The target was octopus profilin.

Target sequence: MSWEDWGRCLKETQTGAIAANECGIYSLEGLPWYTSNKQLDSETVKELAKVFSDASVCSVMYRGSKYFKIQIDENMAKFKCSERGLVVGLGNGFILVAETDGPSNPLCNCVVALNHVLQALNNAQIGQ

Starting minibinder sequence: NPYSLEELREDLEQRLQWLIDDIVRVLASGDSPEEKRRKIAEFIDDFVFMVQNAIEAYFVSHQ

Predicted starting complex, target first:
Amino acid sequence: MSWEDWGRCLKETQTGAIAANECGIYSLEGLPWYTSNKQLDSETVKELAKVFSDASVCSVMYRGSKYFKIQIDENMAKFKCSERGLVVGLGNGFILVAETDGPSNPLCNCVVALNHVLQALNNAQIGQ
Amino acid sequence: NPYSLEELREDLEQRLQWLIDDIVRVLASGDSPEEKRRKIAEFIDDFVFMVQNAIEAYFVSHQ
């Protein structure tokens, strides 16, 4: 599959439900492998990755807005900024970013779509 | 810089305002009562988790 195909998989679940409004796939160093919109700078990508190793991080600045962490496990973190949502996935050598702009793109669908891509890319050993 | 009590207060106030706005918006929507209850329960859970995260960040930041 192309990187654009993986981007499409972040924007729509396998069952066809609408997921991310915008998404991106980055190396751990912040190099963009795919972006559906303006790419994040490498500092932002590294700060997103830090949430998985630094419990003192309870919020992130994302595209000029403060997003609050509302859930985290070892490989997925969920954030909110008012009605806007953000899901970050930590893979083996890569970061997945999926955002929503409101209730028409439910954050729960982003979680489902992101988890599928995360598992598929890890199984293919893409970030090695 | 450690996570200060001032930052914690500001963050809690901002997130509480968003919670209130989300609850009112859902109550005013055309959703069924069952859907309204489900969505509001999720907003409350997200708020509780955010508060717990902020408090933990405060303690970790000051250890």

All structures and changes in binding described here came from a computational model of the interface, and none was measured.

## Round 1: M50L, N53I, E56K

Predicted affinity following M50L, N53I and E56K turned out much lower. On the binder's second helix, M50 had rested against target F68, while N53 lay against target K69 and hydrogen-bonded to its backbone. Binder E56 had no steady partner. Isoleucine cannot make that side-chain hydrogen bond, which may have contributed, but the variant could not be placed reliably on the target. The starting design remained the parent sequence.

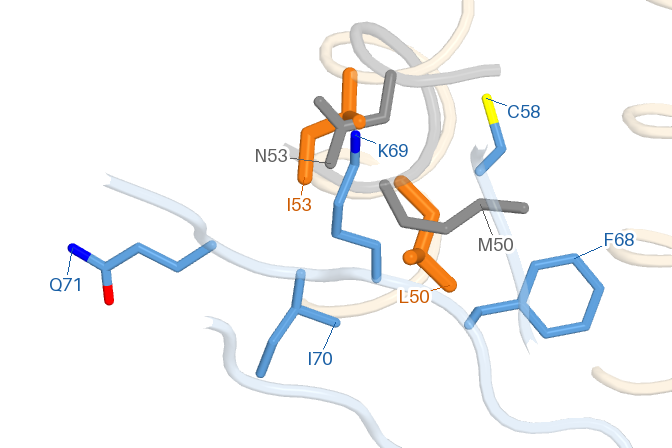
N53I and M50L, with old side chains in gray, new ones in orange, and target C58, F68, K69, I70 and Q71 in blue. Here and below, any dashes link polar atoms that lie close in one sampled model; the text counts only contacts that most of the models share.

## Round 2: N53I

Applied alone to the parent sequence, N53I strongly disfavored predicted binding. No dependable bound arrangement emerged, so this mutation was sufficient to upset the starting interface. In this setting, a hydrophobic side chain apparently could not repay the loss of the hydrogen bond to target K69.

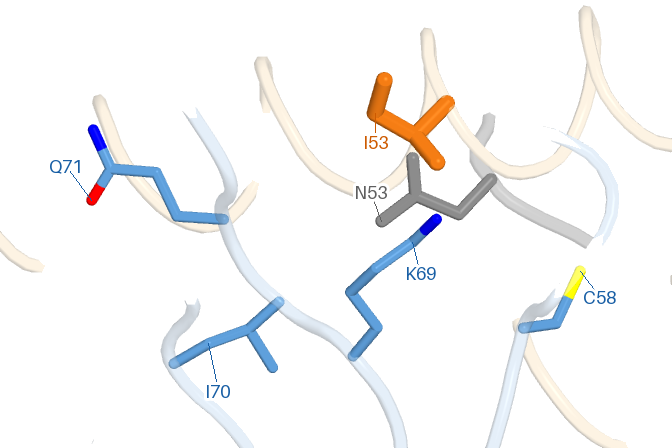
N53I beside target C58, K69, I70 and Q71.

## Round 3: D11F, R15K, F49M

With D11F, R15K and F49M in the binder, modelled binding went down. On the first helix, D11 had formed a salt bridge with target K66 and touched target F68, while R15 only grazed the surface. On the second, F49 had covered target I70 and Q71. Losing the salt bridge was one plausible cost, though the new geometry was uncertain and the mutations could not be separated.

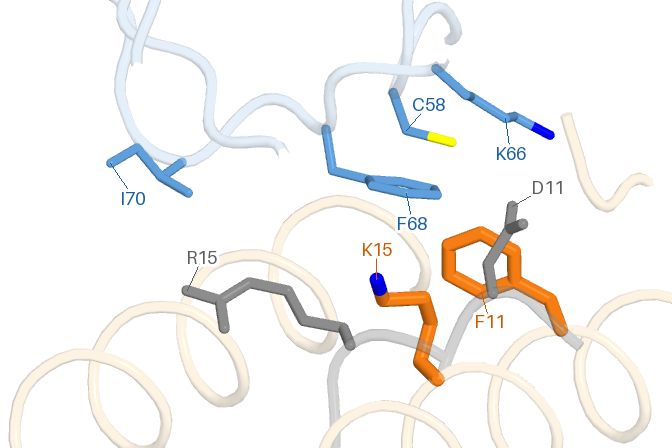
D11F and R15K near target C58, K66, F68 and I70.

## Round 4: Y3E, S61A

Judged against the parent sequence, the Y3E and S61A variant had a far looser predicted hold. Binder Y3, in the N-terminal loop, had leaned on target C58, and binder S61 had just brushed target S56. Trading an aromatic ring for a carboxylate beside a fairly nonpolar cysteine looked the likelier problem, but there was no trustworthy complex to check this against.

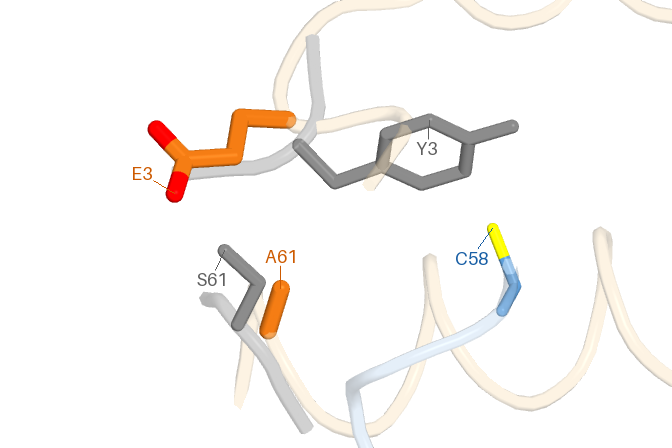
Y3E and S61A, shown with target C58.

## Round 5: F49E, M50E, A57F

When F49E, M50E and A57F were introduced, the computed verdict was severe impairment, and the parent sequence again stayed unchanged. These second-helix residues had covered a largely nonpolar strip: F49 met target I70 and Q71, M50 met target F68, and A57 met target S56 and C58. The variant found no convincing placement. Burying two glutamates would be costly, and phenylalanine may have been too large for the alanine's space.

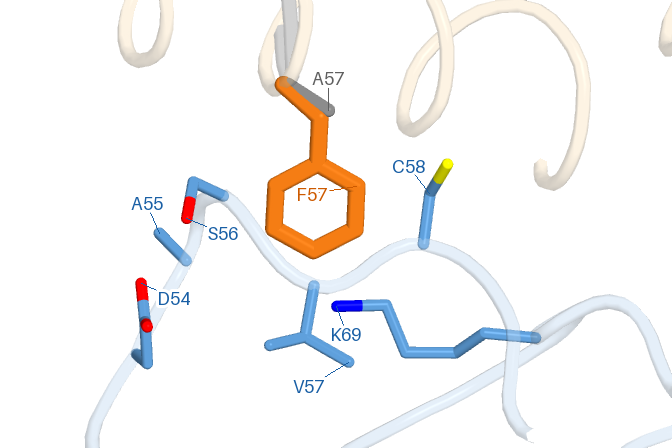
A57F laid onto the parent's pose, with target D54, A55, S56, V57, C58 and K69.

## Round 6: W18F, M50F, N53I

Predicted affinity after W18F, M50F and N53I came out higher, and this variant became the parent sequence. Binder F18 kept the tryptophan's contacts with target F68, C81 and S82. Binder F50 reached target C58 as well as F68, and I53 gave up the backbone hydrogen bond while settling against target C58, K69 and I70. Elsewhere, binder D22 gained a hydrogen bond to target S82.

N53I had been very damaging alone, so its effect depended on one or both companions. Perhaps F50 and I53, about a helical turn apart, formed a continuous hydrophobic surface over target C58.

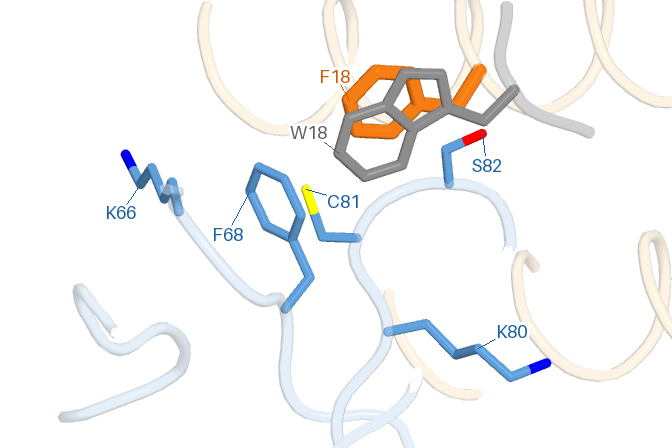
W18F among target K66, F68, K80, C81 and S82.

## Round 7: E42F, D46S, I53V

Applied to the new parent sequence, E42F, D46S and I53V heavily disfavored modelled binding. Binder E42 and D46 had both formed salt bridges with target K80, and D46 also touched target I70. The mutations removed both charges and shortened the side chain at binder position 53. Either loss could have mattered, and the predicted complex was too uncertain to say which.

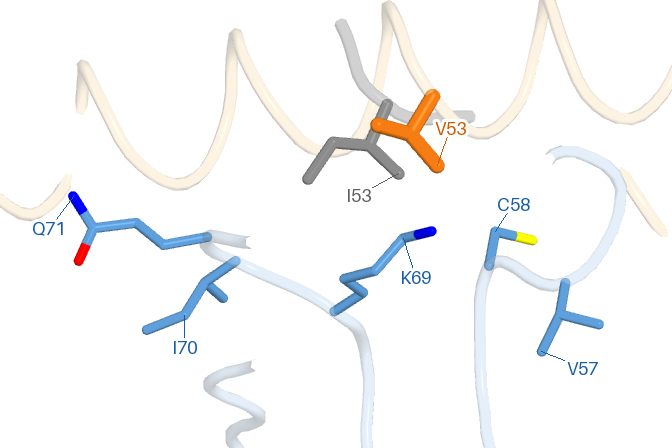
I53V beside target V57, C58, K69, I70 and Q71.

## Round 8: D46M

When D46M was made by itself, predicted binding fell sharply. The aspartate had sat against target I70 and paired with target K80, whereas the methionine variant had no well-defined binding mode. The simplest reading was that this parent needed the charge pair, or could not accommodate the longer side chain.

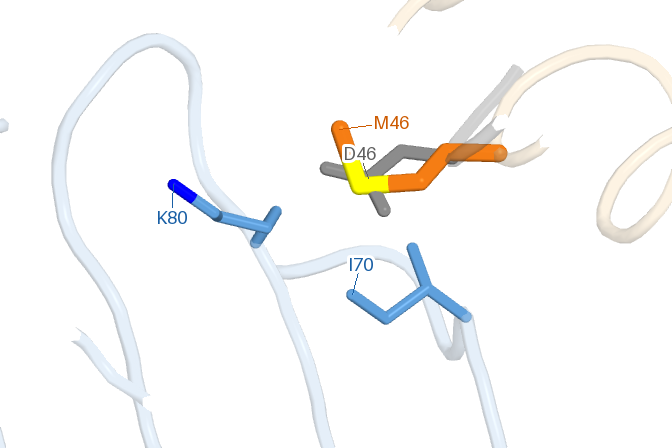
D46M next to target I70 and K80.

## Round 9: F43A, F50S, A57L

Compared with the parent sequence, the F43A, F50S and A57L variant was predicted to hold the target much more loosely. Binder F43 had only skimmed target E83, but F50 had spanned target C58 and F68, and A57 had sat against target S56. No reliable new contacts emerged. Serine probably left a gap in the hydrophobic surface, and leucine may have crowded a close approach.

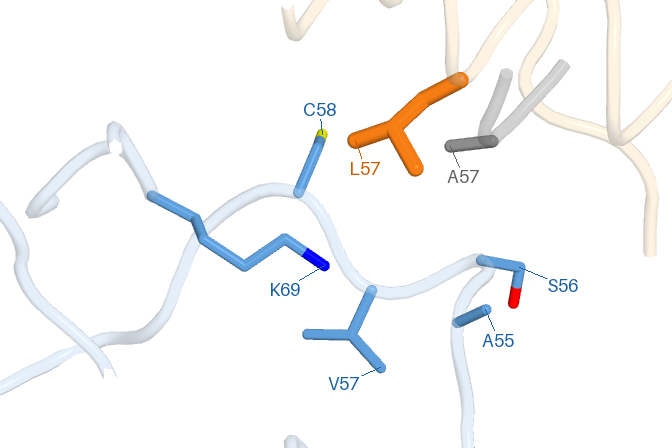
A57L near target A55, S56, V57, C58 and K69.

## Round 10: A57F, V60I

Introducing A57F and V60I brought a large impairment in computed binding. Both positions faced a target loop, with binder A57 against target S56 and binder V60 lightly touching target A55 and S56. The variant could not be positioned with confidence. As in rounds 5 and 9, a larger residue 57 accompanied a steep loss, suggesting limited room, although that position was never mutated alone.

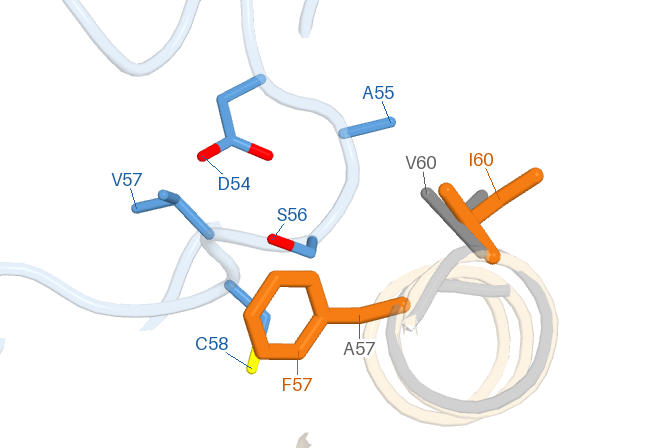
A57F and V60I laid onto the parent's pose, with target D54, A55, S56, V57 and C58.

## Round 11: D22T, R25Y, S61N

Expected affinity following D22T, R25Y and S61N turned out far lower. Binder D22 had hydrogen-bonded to target S82, though it lay near the like charge of target E83. Binder R25 had formed a salt bridge with that glutamate, and S61 was peripheral. Any relief from removing the aspartate may have been outweighed by losing the arginine's charge pair, but the model offered no dependable structure.

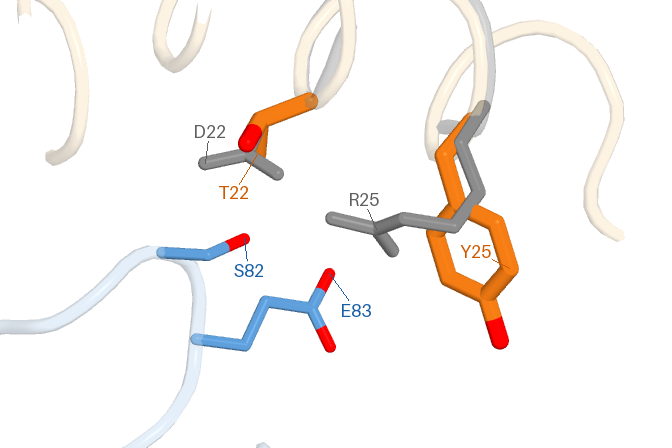
R25Y and D22T laid onto the parent's pose, beside target S82 and E83.

## Round 12: D11V, I53L

In the parent sequence, D11V and I53L strongly disfavored predicted binding, so the round 6 design was still the one carried forward. Valine could not replace the salt bridge to target K66, and leucine, branching differently from isoleucine, may have fitted less well against target C58, K69 and I70. With the complex unresolved, both explanations stayed open.

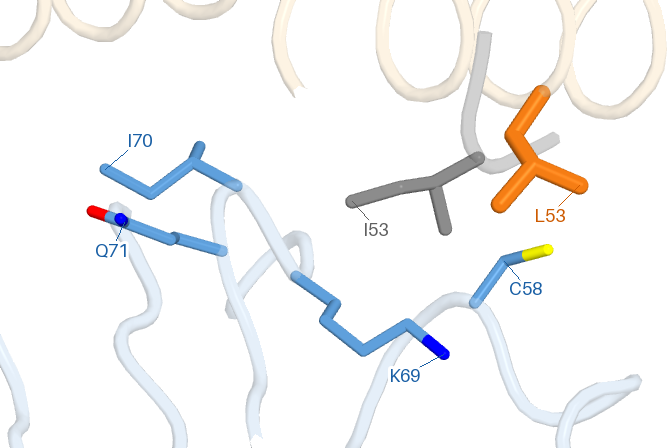
I53L beside target C58, K69, I70 and Q71.

## Round 13: R15M

With R15M alone, modelled binding went up substantially, and the variant became the parent sequence. Both arginine and methionine lay against target F68 from the first helix, so the contacts did not explain the gain. Methionine's flexible thioether suits an aromatic neighbor, and it may have covered the ring without the cost of partly burying a charge near target K66.

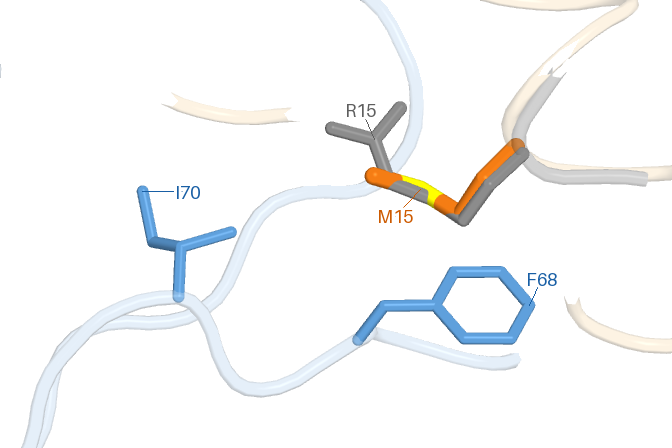
R15M next to target F68 and I70.

## Round 14: F18Q, A28E, F50M

Judged against this parent sequence, the F18Q, A28E and F50M variant's predicted hold was neither firmer nor looser, and it was not kept. Binder Q18 only grazed target F68, C81 and S82, where phenylalanine had packed, and position 28 had no steady partner before or after. Binder M50 lost target C58 but kept F68 and added I70 and K80.

Meanwhile, binder F43 settled against target E83, and binder D22 against target S82, clear of the glutamate's charge. These gains may have balanced the losses.

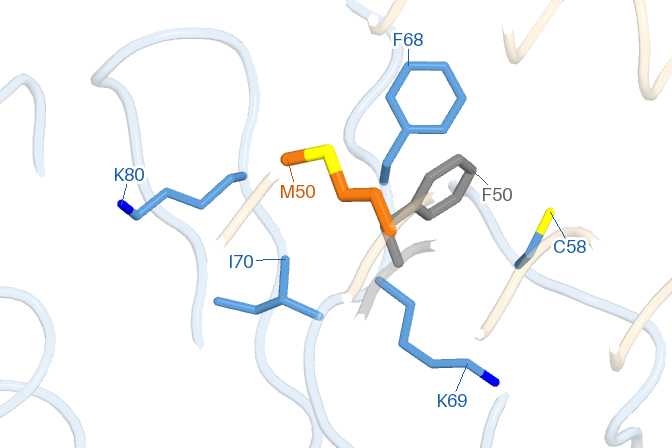
F50M among target C58, F68, K69, I70 and K80.

## Round 15: D46M, F49G

When D46M and F49G were introduced, the computed verdict was improvement, and both were carried forward. Binder M46 lay across target I70 and K80, while G49 kept only a glancing contact with I70. The target lysine lost its salt bridge to binder position 46 but gained one with binder D22, which gave up both its hydrogen bond to target S82 and its unfavorable proximity to target E83. Binder I53 also reached target Q71.

D46M had done badly in round 8, without R15M or F49G. Removing the nearby ring may have made room for methionine, or M15 may have steadied the interface enough to let it rearrange.

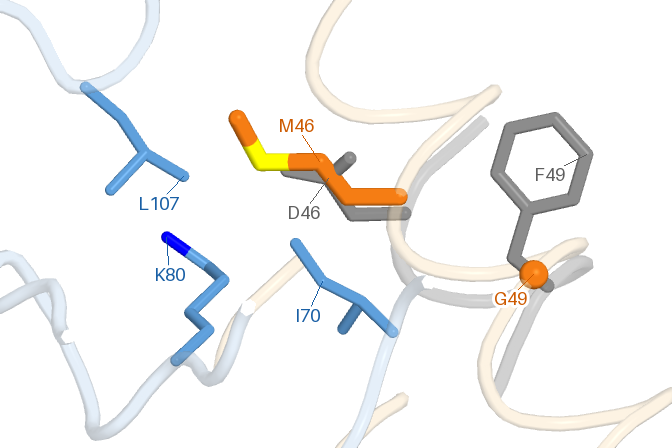
D46M and F49G with target I70, K80 and L107.

## Round 16: D11Q, M46D

Predicted affinity following D11Q and M46D turned out much lower, and neither was kept. Binder Q11 still touched target K66 and F68, but without the salt bridge. Binder D46 regained its pairing with target K80, while binder D22 lost that partner and again lay near target E83. Binder V60 also lost its contact with target A55. Poorer charge pairing at either site could have accounted for the drop.

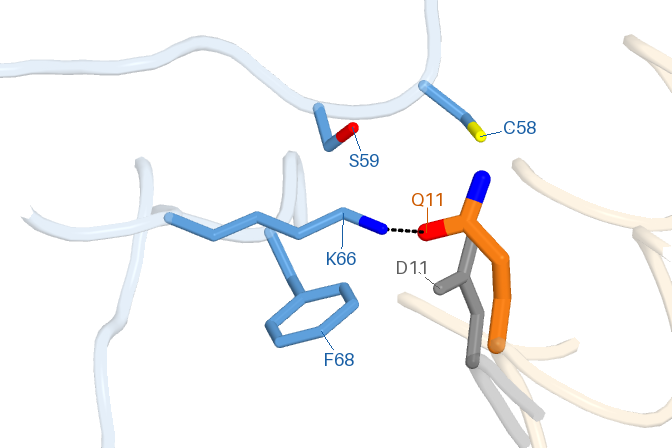
D11Q near target C58, S59, K66 and F68.

## The final design

The best design came from round 15 and carried R15M, W18F, D46M, F49G, M50F and N53I. Its predicted binding was far better than that of the starting design.

Final sequence: NPYSLEELREDLEQMLQFLIDDIVRVLASGDSPEEKRRKIAEFIDMFVGFVQIAIEAYFVSHQ

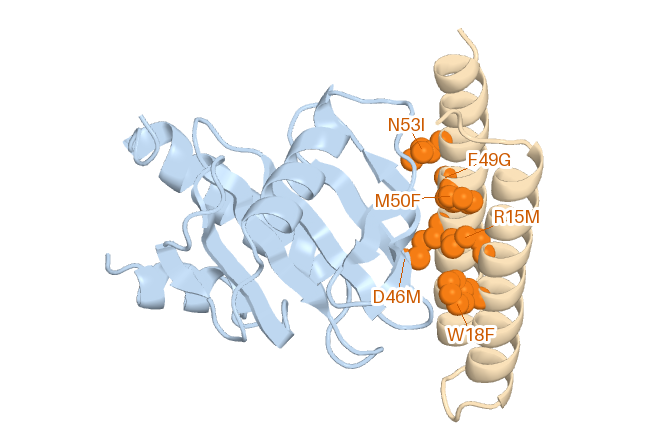
The final complex, with the target in pale blue, the binder in pale orange and side chains that differ from the start as orange spheres.

## What this target wanted

The predictions favored hydrophobic cover over target C58, F68 and I70, supplied by binder M15 and F18 on the first helix and M46, F50 and I53 on the second. Methionine in place of arginine at 15 was the only gain isolated by a single mutation. M46 and I53 appeared in improved designs only alongside other changes, and the rings at 18 and 50 could be replaced together in one variant with little net effect.

Around that patch, the predictions favored complementary charges: aspartate at binder 11 for target K66, arginine at 25 for target E83, and an acidic partner for target K80, finally binder D22. They also favored keeping tyrosine at binder 3 and a small alanine at 57, although the evidence at most of these positions came from combined mutations. The changes to avoid, by these predictions, were removing the charge at 11, leaving target K80 unpaired, adding bulk at 57, and putting a charged or small polar side chain at 50.